The target was a YajQ family cyclic di-GMP-binding protein: MDMPSFDVVSELDKHEVTNAVENAVKELDRRYDLKGKGSFEFKEKELTVNLTAEAEFQLEAMIDILKLALVKRKIDVQCLEVKDAFASGKVMKQEATLKEGIDKELAKKIVAHIK

The starting antibody Fv, numbered sequentially along each chain, was: VH: QVQLVQSGAEVKKPGSSVKVSCKASGGDFANHVLSWVRQAPGQGLEWMGWILPNSGSTNYAQKFQGRVIITADESSNTAYMELNSLKSEDTAVYYCAKWFSSSSSSSKKKKSKYRAIWGQGTMVTVSS VL: DIVLTQTPLSLPVSLGDQASISCRSSQSEPEGFSYTIEHWYLQKPGQSPKLLIYKRSNRASGVPDRFSGSGSGTDFTLKISRVEAEDLGVYFCSQMTYSQTMTFGAGTKLELK

Structure prediction before any mutation:
Amino acid sequence: MDMPSFDVVSELDKHEVTNAVENAVKELDRRYDLKGKGSFEFKEKELTVNLTAEAEFQLEAMIDILKLALVKRKIDVQCLEVKDAFASGKVMKQEATLKEGIDKELAKKIVAHIK
Amino acid sequence: QVQLVQSGAEVKKPGSSVKVSCKASGGDFANHVLSWVRQAPGQGLEWMGWILPNSGSTNYAQKFQGRVIITADESSNTAYMELNSLKSEDTAVYYCAKWFSSSSSSSKKKKSKYRAIWGQGTMVTVSS
Amino acid sequence: DIVLTQTPLSLPVSLGDQASISCRSSQSEPEGFSYTIEHWYLQKPGQSPKLLIYKRSNRASGVPDRFSGSGSGTDFTLKISRVEAEDLGVYFCSQMTYSQTMTFGAGTKLELK
């Protein structure tokens, strides 16, 4: 199986990552249980997505939304490093960063496992 | 370290109301959902609703909509469940519970464990 | 609303037996990642439920490795490879949405023959 985004694994395809994050934002806004409750902020230079929500369980859902959006764009979710959520005033925040350099065979195993 | 301690058992008459308290200690009260679940004698578990204390937002199971009121007081780290118009079938043990991931330190790549913390339960008996 | 059908409702065993408990949800999960979370609890007489398995297959802290969870689609299963006396009690499956609305199965009593 050919995965075009994987062919640039040492320098992640930032265009495809941006597309995945945009799709995650759309899914967040579509979910009536999450609409208006959280947000994604993508920092392209750092390949980092900042998540903000009212509560930790919403962040968990948003992480799953993001992971699914990445998988649909054939971006390896094993390279997504998710840091612990933390409180900031009345909201919860979380940081997820895409790490480069994962090999093609490992990416195939991850995609097959998720399916 | 996180504990949920509930108020004591109550005996109530049909048509009255009961208000059960759940005090949280250790950990973050405001930003995690607190749920109420009941169990009639010899029966299974039945979810009643939850509250998010920082906003006061609630979500009630359809069966209890209109009869249950869940509130929280951040200053005392205490949640309350009030059930109105009591009937004999409301005789049950009432639990509060929280589900959350444990936080790790600032170390990178640390995976959090998922936890469920339950109160000890409050027996409410509805009889004439 | 989601309905969880749990089978069997009673499971008599001898110590050392393998035990298997099934749970079926009326709600299908989307392909890929789940918008719902499946858990297993054990409740012993006079005690609050205790989490055994979270998110279908992960053992909670302190749960022995003789407990395992699995599943696909709407079906998920709890297995105990060798039943011990401390494993006796009532097992509940649950399904929780990411908005934390919850449903529980009716329970399975694991008891000695």
């Amino acid at each position: 199986m050919d995965m075009p985004s994987f062919d640039v694994v040492s320098e992640l395809d930032k265009h495809e990552v941006t597309n995945a994050v945009e799709n995650a934002v759309k899914e967040l806004d579509r979910r009536y249980d999450l609409k208006g409750k959280g947000s994604f902020e993508f920092k392209e230079k750092e390949l980092t997505v900042n998540l903000t929500a009212e509560a930790e369980f919403q962040l968990e859902a948003m992480i799953d939304i993001l992971k699914l959006a990445l998988v649909k764009r054939k971006i390896d979710v094993q390279c997504l490093e998710v840091k612990d959520a933390f409180a900031s005033g009345k909201v919860m925040k979380q940081e997820a960063t895409l790490k480069e350099g994962i090999d093609k065979e490992l990416a195939k195993k991850i995609v097959a496992h998720i399916k | 370290q996180v504990q949920l301690v509930q108020s004591g058992a109550e005996v109530k008459k049909p048509g009255s109301s009961v208000k059960v308290s759940c005090k949280a200690s250790g950990g973050d009260f405001a930003n995690h959902v607190l749920s109420w679940v009941r169990q009639a004698p010899g029966q299974g578990l039945e979810w009643m609703g939850w509250i998010l204390p920082n906003s006061g937002s609630t979500n009630y199971a359809q069966k209890f909509q209109g009869r249950v009121i869940i509130t929280a007081d951040e200053s005392s780290n205490t949640a309350y469940m009030e059930l109105n118009s009591l009937k004999s079938e409301d005789t049950a043990v009432y639990y509060c519970a929280k589900w959350f991931s444990s936080s790790s330190s600032s170390s990178k790549k640390k995976k959090s464990k998922y936890r469920a913390i339950w109160g000890q339960g409050t027996m409410v008996t509805v009889s004439s | 609303d989601i309905v969880l059908t749990q089978t069997p409702l009673s499971l008599p065993v001898s110590l050392g037996d393998q035990a298997s408990i099934s749970c079926r949800s009326s709600q299908s999960e989307p392909e890929g990642f789940s918008y719902t979370i499946e858990h297993w609890y054990l409740q012993k007489p006079g005690q609050s439920p205790k989490l055994l398995i979270y998110k279908r297959s992960n053992r909670a802290s302190g749960v022995p490795d003789r407990f395992s969870g699995s599943g696909s689609g709407t079906d998920f299963t709890l297995k105990i490879s060798r039943v011990e006396a401390e494993d006796l009690g009532v097992y509940f499956c649950s399904q929780m949405t990411y908005s934390q609305t919850m449903t529980f199965g009716a329970g399975t009593k694991l008891e000695l023959k």

All structures and binding effects described here were computed, and none was measured.

## Trial 1: Heavy 28 and 31, light 98

Heavy D28S/N31F with light Y98N scored about level with the starting design, which remained the incumbent. In CDR-H1, Asp28 had grazed target Ala87 and Met92, and Asn31 had rested against Met92. In CDR-L3, Tyr98 had only brushed target Arg31. The variant could not be placed reliably on the target, so its new contacts were unknown.

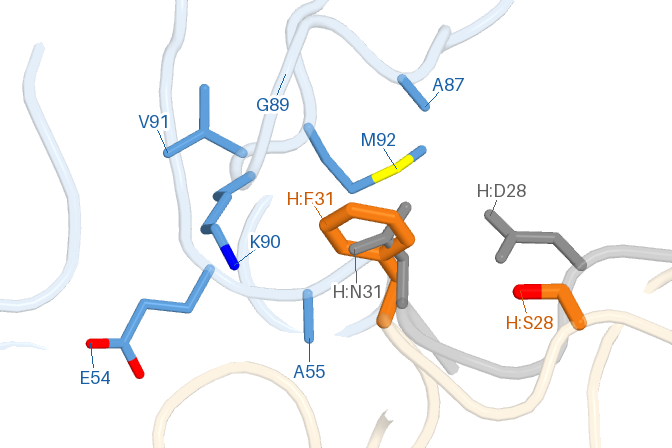
Heavy N31F and D28S near target Ala87, Lys90 and Met92, with old side chains gray, new ones orange and target residues blue. In every panel, a dashed line is a polar contact in that particular model; the description keeps to bonds found in a majority of the models.

## Trial 2: Heavy 111

Heavy K111S made no appreciable difference to the score and was not retained. Neither lysine nor serine at this CDR-H3 position kept steady contact with the target, which probably explains why removing the charge mattered so little.

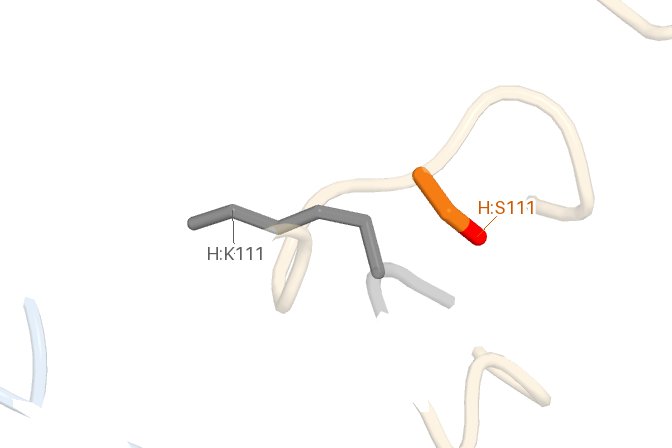
Heavy K111S, with the old binder laid onto the new pose and no target residue near enough to draw.

## Trial 3: Heavy 32, 52 and 57

Heavy H32Q/L52I/S57F was superior by the score and became the incumbent. In CDR-H2, Ser57 had made no lasting contact, whereas phenylalanine lay against target Tyr32, Asp33 and Lys37. Ile52 kept the leucine's contacts with target Glu54 and Ala55 and also reached Phe57 and Gln58. In CDR-H1, Gln32 gave up the histidine's packing and hydrogen bond with target Glu56.

The pose shifted, and hydrogen bonds formed from heavy Asn31 to the backbone of target Glu54 and Lys90, and from heavy Ser55 to Glu54. Broader nonpolar packing plausibly outweighed the lost bond, although no single replacement could be credited.

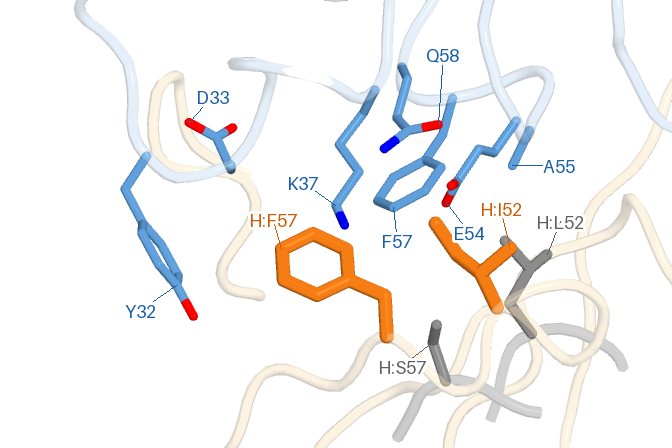
Heavy L52I and S57F with target Tyr32, Asp33, Lys37, Glu54, Ala55, Phe57 and Gln58.

## Trial 4: Light 100

With light Q100Y the score was essentially unchanged, and the incumbent stood. The CDR-L3 glutamine had touched target Asp33 and Phe57 and hydrogen-bonded to the Phe57 backbone. Tyrosine still met Phe57 but bonded to target Glu60 instead, while heavy Asn31 gained a backbone bond with target Glu56. The exchange appeared to be an even one.

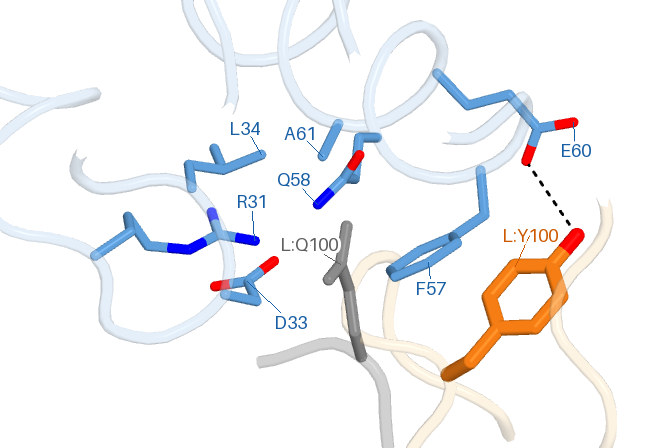
Light Q100Y beside target Asp33, Phe57 and Glu60.

## Trial 5: Heavy 31 and 33

Heavy N31I/V33M proved inferior by the score and was dropped. In CDR-H1, Ile31 lay against target Lys90 and Met92 but lacked the asparagine's hydrogen bonds to the target backbone. Met33 met target Phe57, just as valine had. The added packing may have been too modest to repay the lost bonds, or methionine may have fitted less well. A new bond between light Tyr98 and target Glu27 did not offset the loss.

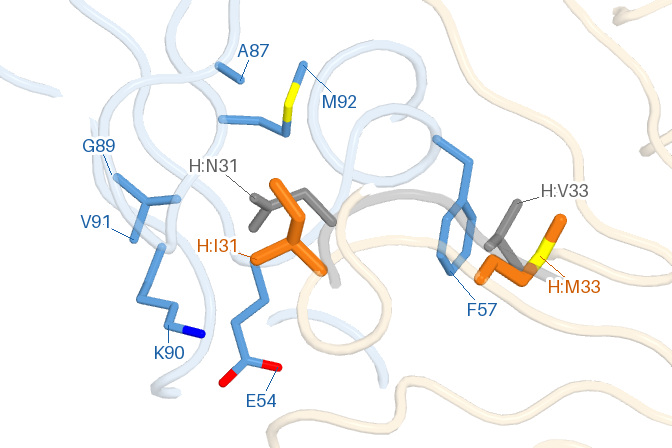
Heavy N31I and V33M near target Glu54, Phe57, Lys90 and Met92.

## Trial 6: Heavy 52, 57 and 101

By the score, heavy I52W/F57H/S101T was far inferior to the incumbent. It altered both CDR-H2 residues whose packing had grown in trial 3, along with Ser101 of CDR-H3, which had hydrogen-bonded to target Glu56. No dependable pose emerged. Tryptophan may have been too bulky and histidine too polar for their sites, but these remained conjectures.

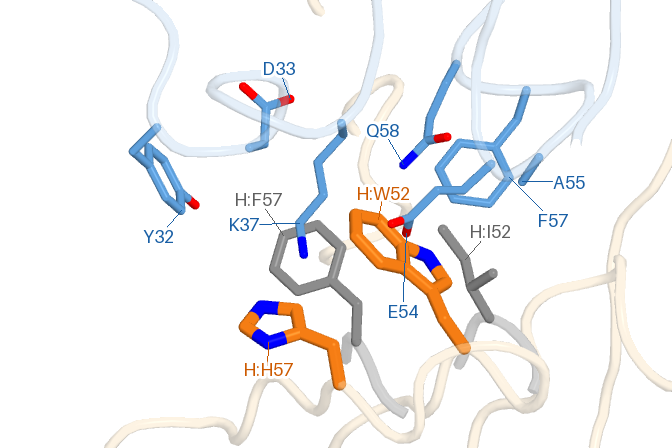
Heavy I52W and F57H with target Tyr32, Asp33, Lys37, Ala55 and Phe57.

## Trial 7: Heavy 52 and 54, light 98

Heavy I52T/N54R with light Y98K was far inferior by the score and was discarded. Besides the packing of heavy Ile52, it put at risk the bond from heavy Asn54 to the target Lys90 backbone. Light Tyr98 had bonded to target Arg31 and lain against Arg31 and Ile65. The variant's placement was uncertain, but positive charges introduced near Lys90 and Arg31 could have been repelled.

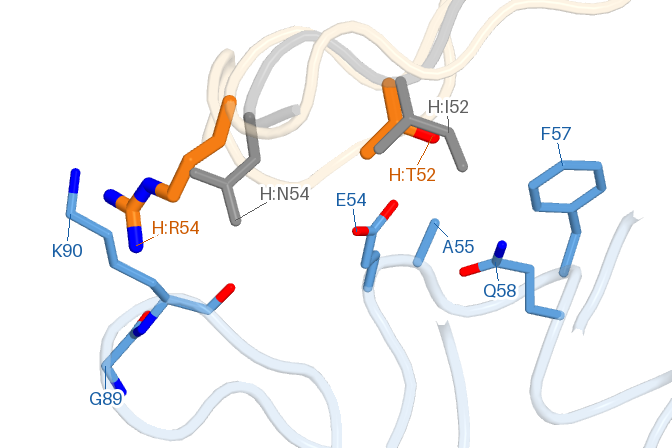
Heavy I52T and N54R near target Glu54, Phe57 and Lys90, with the variant laid onto the earlier design's pose.

## Trial 8: Heavy 31, light 99

Heavy N31F with light S99A took over as the incumbent, being superior by the score. Phe31 surrendered the asparagine's bonds to the backbone of target Glu54 and Lys90, but spread across Ala87, Lys90, Val91 and Met92 and made a backbone-to-backbone bond with Glu56. Light Ala99, like the serine, only skimmed the region of target Arg31 and Asp33.

The gain came despite losing the bonds from heavy Ser101 to target Glu56 and a salt bridge from light Lys55 to target Glu60. Heavy Asp28 also moved near the like charge of Glu56. The ring's coverage of a largely nonpolar patch was the likeliest explanation, though it was not isolated, and N31F had brought no gain with different companions in trial 1.

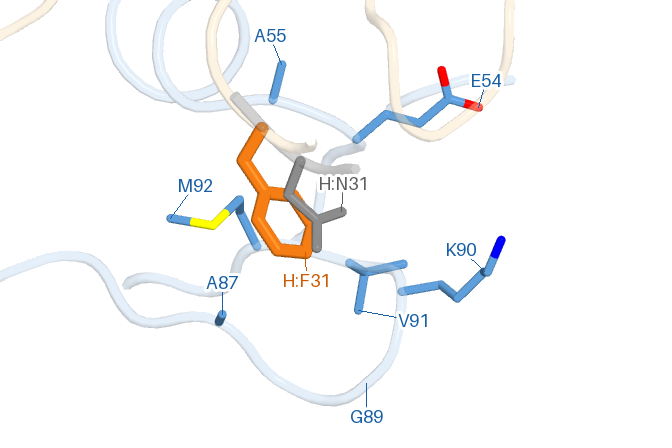
Heavy N31F beside target Ala87, Lys90, Val91 and Met92.

## Trial 9: Heavy 50, light 33 and 99

The combination of heavy W50R and light F33H/A99R came out far inferior by the score and was set aside. Heavy Trp50 had rested on target Asp33 and Phe57, and light Phe33, in CDR-L1, on target Asp64, Lys67 and Leu68. Light Ala99 had sat near target Arg31. With no trustworthy pose, the loss of aromatic packing and a possible clash between arginines could only be suspected.

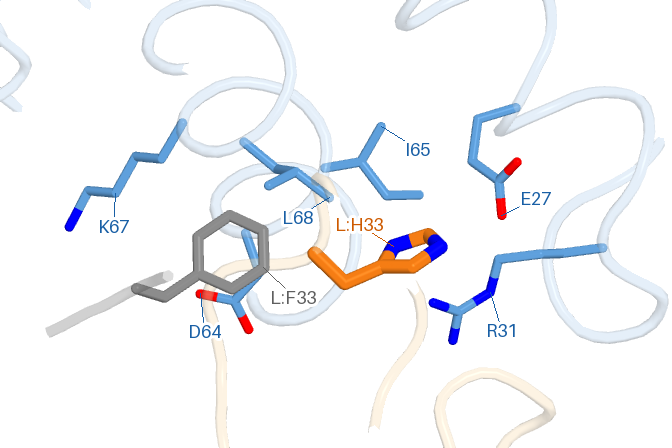
Light F33H near target Asp64, Lys67 and Leu68, with the variant laid onto the earlier design's pose.

## Trial 10: Heavy 59

Heavy N59D alone was far inferior by the score, so asparagine stayed. The CDR-H2 aspartate kept its contact with target Tyr32 and even added a hydrogen bond to it. However, heavy Thr58 lost its backbone bond to Tyr32, and heavy Trp50 and light Gln100 lost contact with target Asp33. Light Ala99 and heavy Gln32 gained some packing. A carboxylate in the neighborhood of Asp33 may have been repelled, or costly to strip of water.

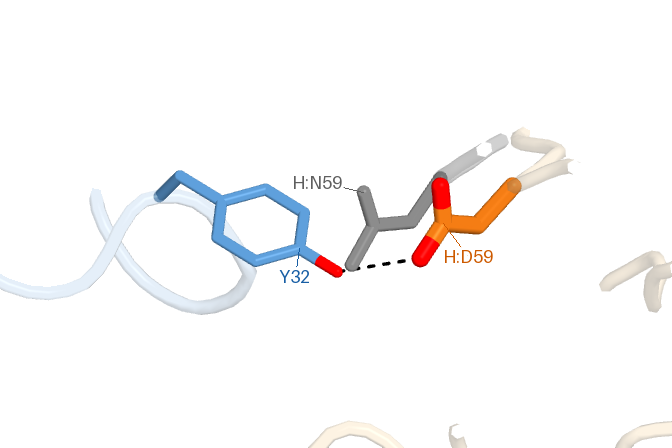
Heavy N59D beside target Tyr32.

## Trial 11: Heavy 32

Shortening a side chain through heavy Q32N gave a design inferior by the score, and it was not kept. Glutamine had scarcely reached target Glu56, whereas asparagine hydrogen-bonded to it. The pose shifted, moving heavy Asp28 away from Glu56 but also separating heavy Trp50 from target Asp33. The new bond seemed to come at the expense of the fit elsewhere.

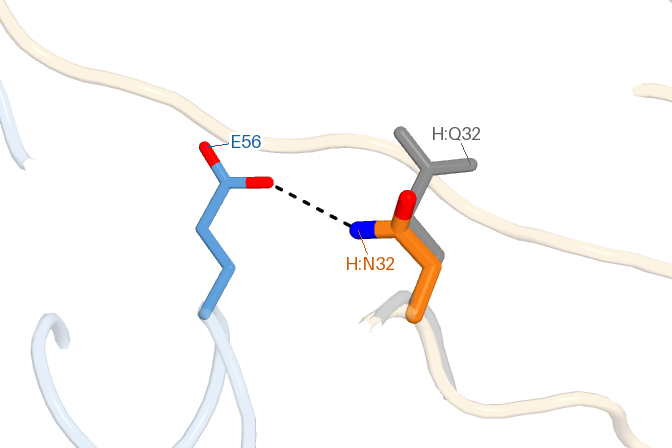
Heavy Q32N beside target Glu56.

## Trial 12: Light 98

Light Y98T was superior by the score and was carried forward as the incumbent. In the preceding design, tyrosine had simply lain against target Arg31, whereas threonine hydrogen-bonded to it. Packing appeared between heavy Gln32 and target Glu56 and between heavy Ser55 and target Glu54, and light Ala99 took over from light Gln100 against target Asp33. A compact hydroxyl side chain apparently suited the arginine and may have let both chains settle more closely.

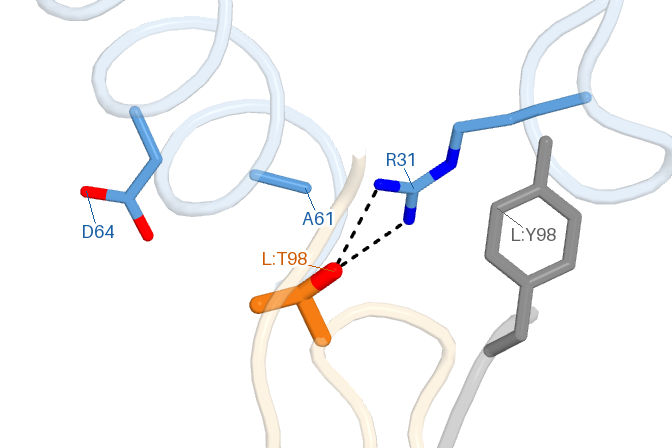
Light Y98T near target Arg31, Ala61 and Asp64, with the old binder laid onto the new pose.

## Trial 13: Heavy 31 and 105

The score placed heavy F31R/S105Y far below the incumbent, which stayed. Arg31 covered the same target patch as phenylalanine and bonded to the Gly89 backbone, but lost the backbone bond with Glu56. In CDR-H3, Tyr105 reached target Ala87 and Met92, where serine had made no stable contact. Heavy Ser101 regained a bond to Glu56, while heavy Gln32 and Ser55 lost their packing. A positive charge on a nonpolar patch beside target Lys90 was a plausible liability, though the tyrosine may have contributed.

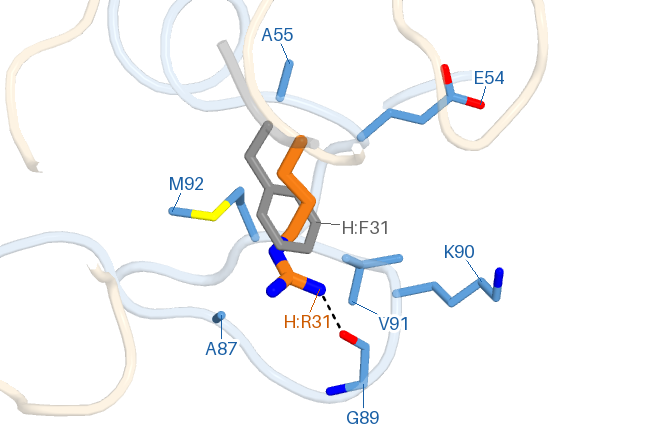
Heavy F31R beside target Ala87, Gly89, Lys90, Val91 and Met92.

## Trial 14: Heavy 32, light 33 and 99

Heavy Q32R with light F33Y/A99I was far inferior by the score and was not adopted. Heavy Gln32, light Phe33 and light Ala99 had rested against target Glu56, Glu27 and Asp33, respectively. Each replacement added bulk, so crowding was possible, but the pose was too uncertain to show a cause.

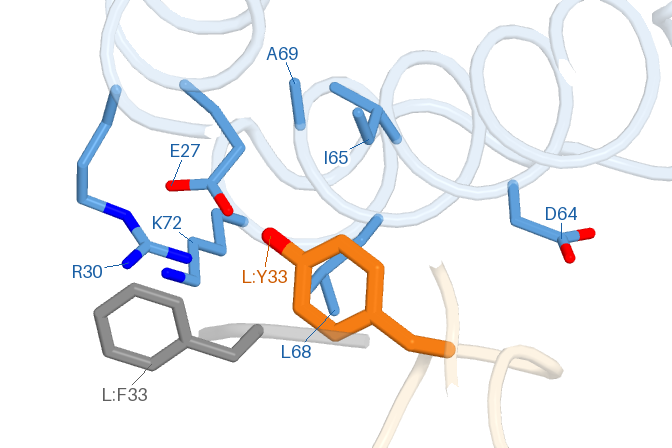
Light F33Y near target Glu27, Asp64 and Leu68, with the variant laid onto the earlier design's pose.

## The resulting design

The best design came from trial 12 and carried heavy N31F/H32Q/L52I/S57F and light Y98T/S99A. It was far superior to the start by the score, and its interface was predicted with confidence.

Its sequence was: VH: QVQLVQSGAEVKKPGSSVKVSCKASGGDFAFQVLSWVRQAPGQGLEWMGWIIPNSGFTNYAQKFQGRVIITADESSNTAYMELNSLKSEDTAVYYCAKWFSSSSSSSKKKKSKYRAIWGQGTMVTVSS VL: DIVLTQTPLSLPVSLGDQASISCRSSQSEPEGFSYTIEHWYLQKPGQSPKLLIYKRSNRASGVPDRFSGSGSGTDFTLKISRVEAEDLGVYFCSQMTTAQTMTFGAGTKLELK

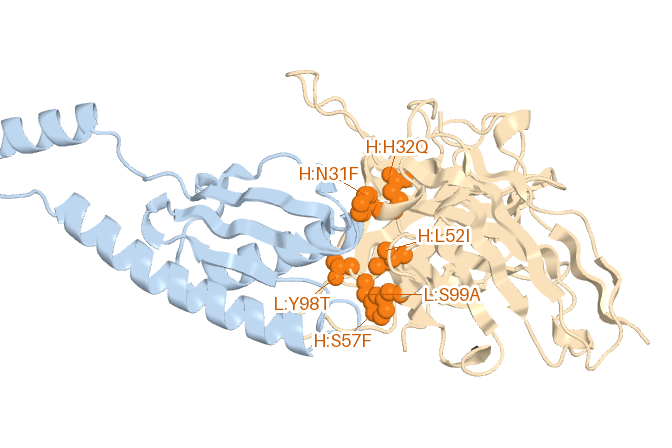
The final complex, with the target pale blue, the binder pale orange and side chains that differ from the start as orange spheres.

The predictions favored aromatic and aliphatic packing, chiefly from the heavy chain. Heavy Phe31 covered target Ala87, Lys90, Val91 and Met92, and heavy Phe57 covered target Tyr32, Asp33 and Lys37. Heavy Val33, Trp50 and Ile52 gathered around target Phe57, together with light Gln100.

Around this packing, the models favored neutral polar side chains: glutamine at heavy 32, asparagine at heavy 59 and threonine at light 98, facing target Glu56, Tyr32 and Arg31, respectively. Heavy Asn54 and Ser55 and light Tyr35 supplied further hydrogen bonds, and framework residue heavy Glu74 kept its salt bridge with target Lys90.

The predictions argued against aspartate at heavy 59 and asparagine at heavy 32, each of which gained a hydrogen bond while neighboring contacts were lost. Less certainly, because the replacements came in groups, they disfavored new positive charges near target Arg31 or Lys90 and the exchange of packed aromatic rings for polar side chains.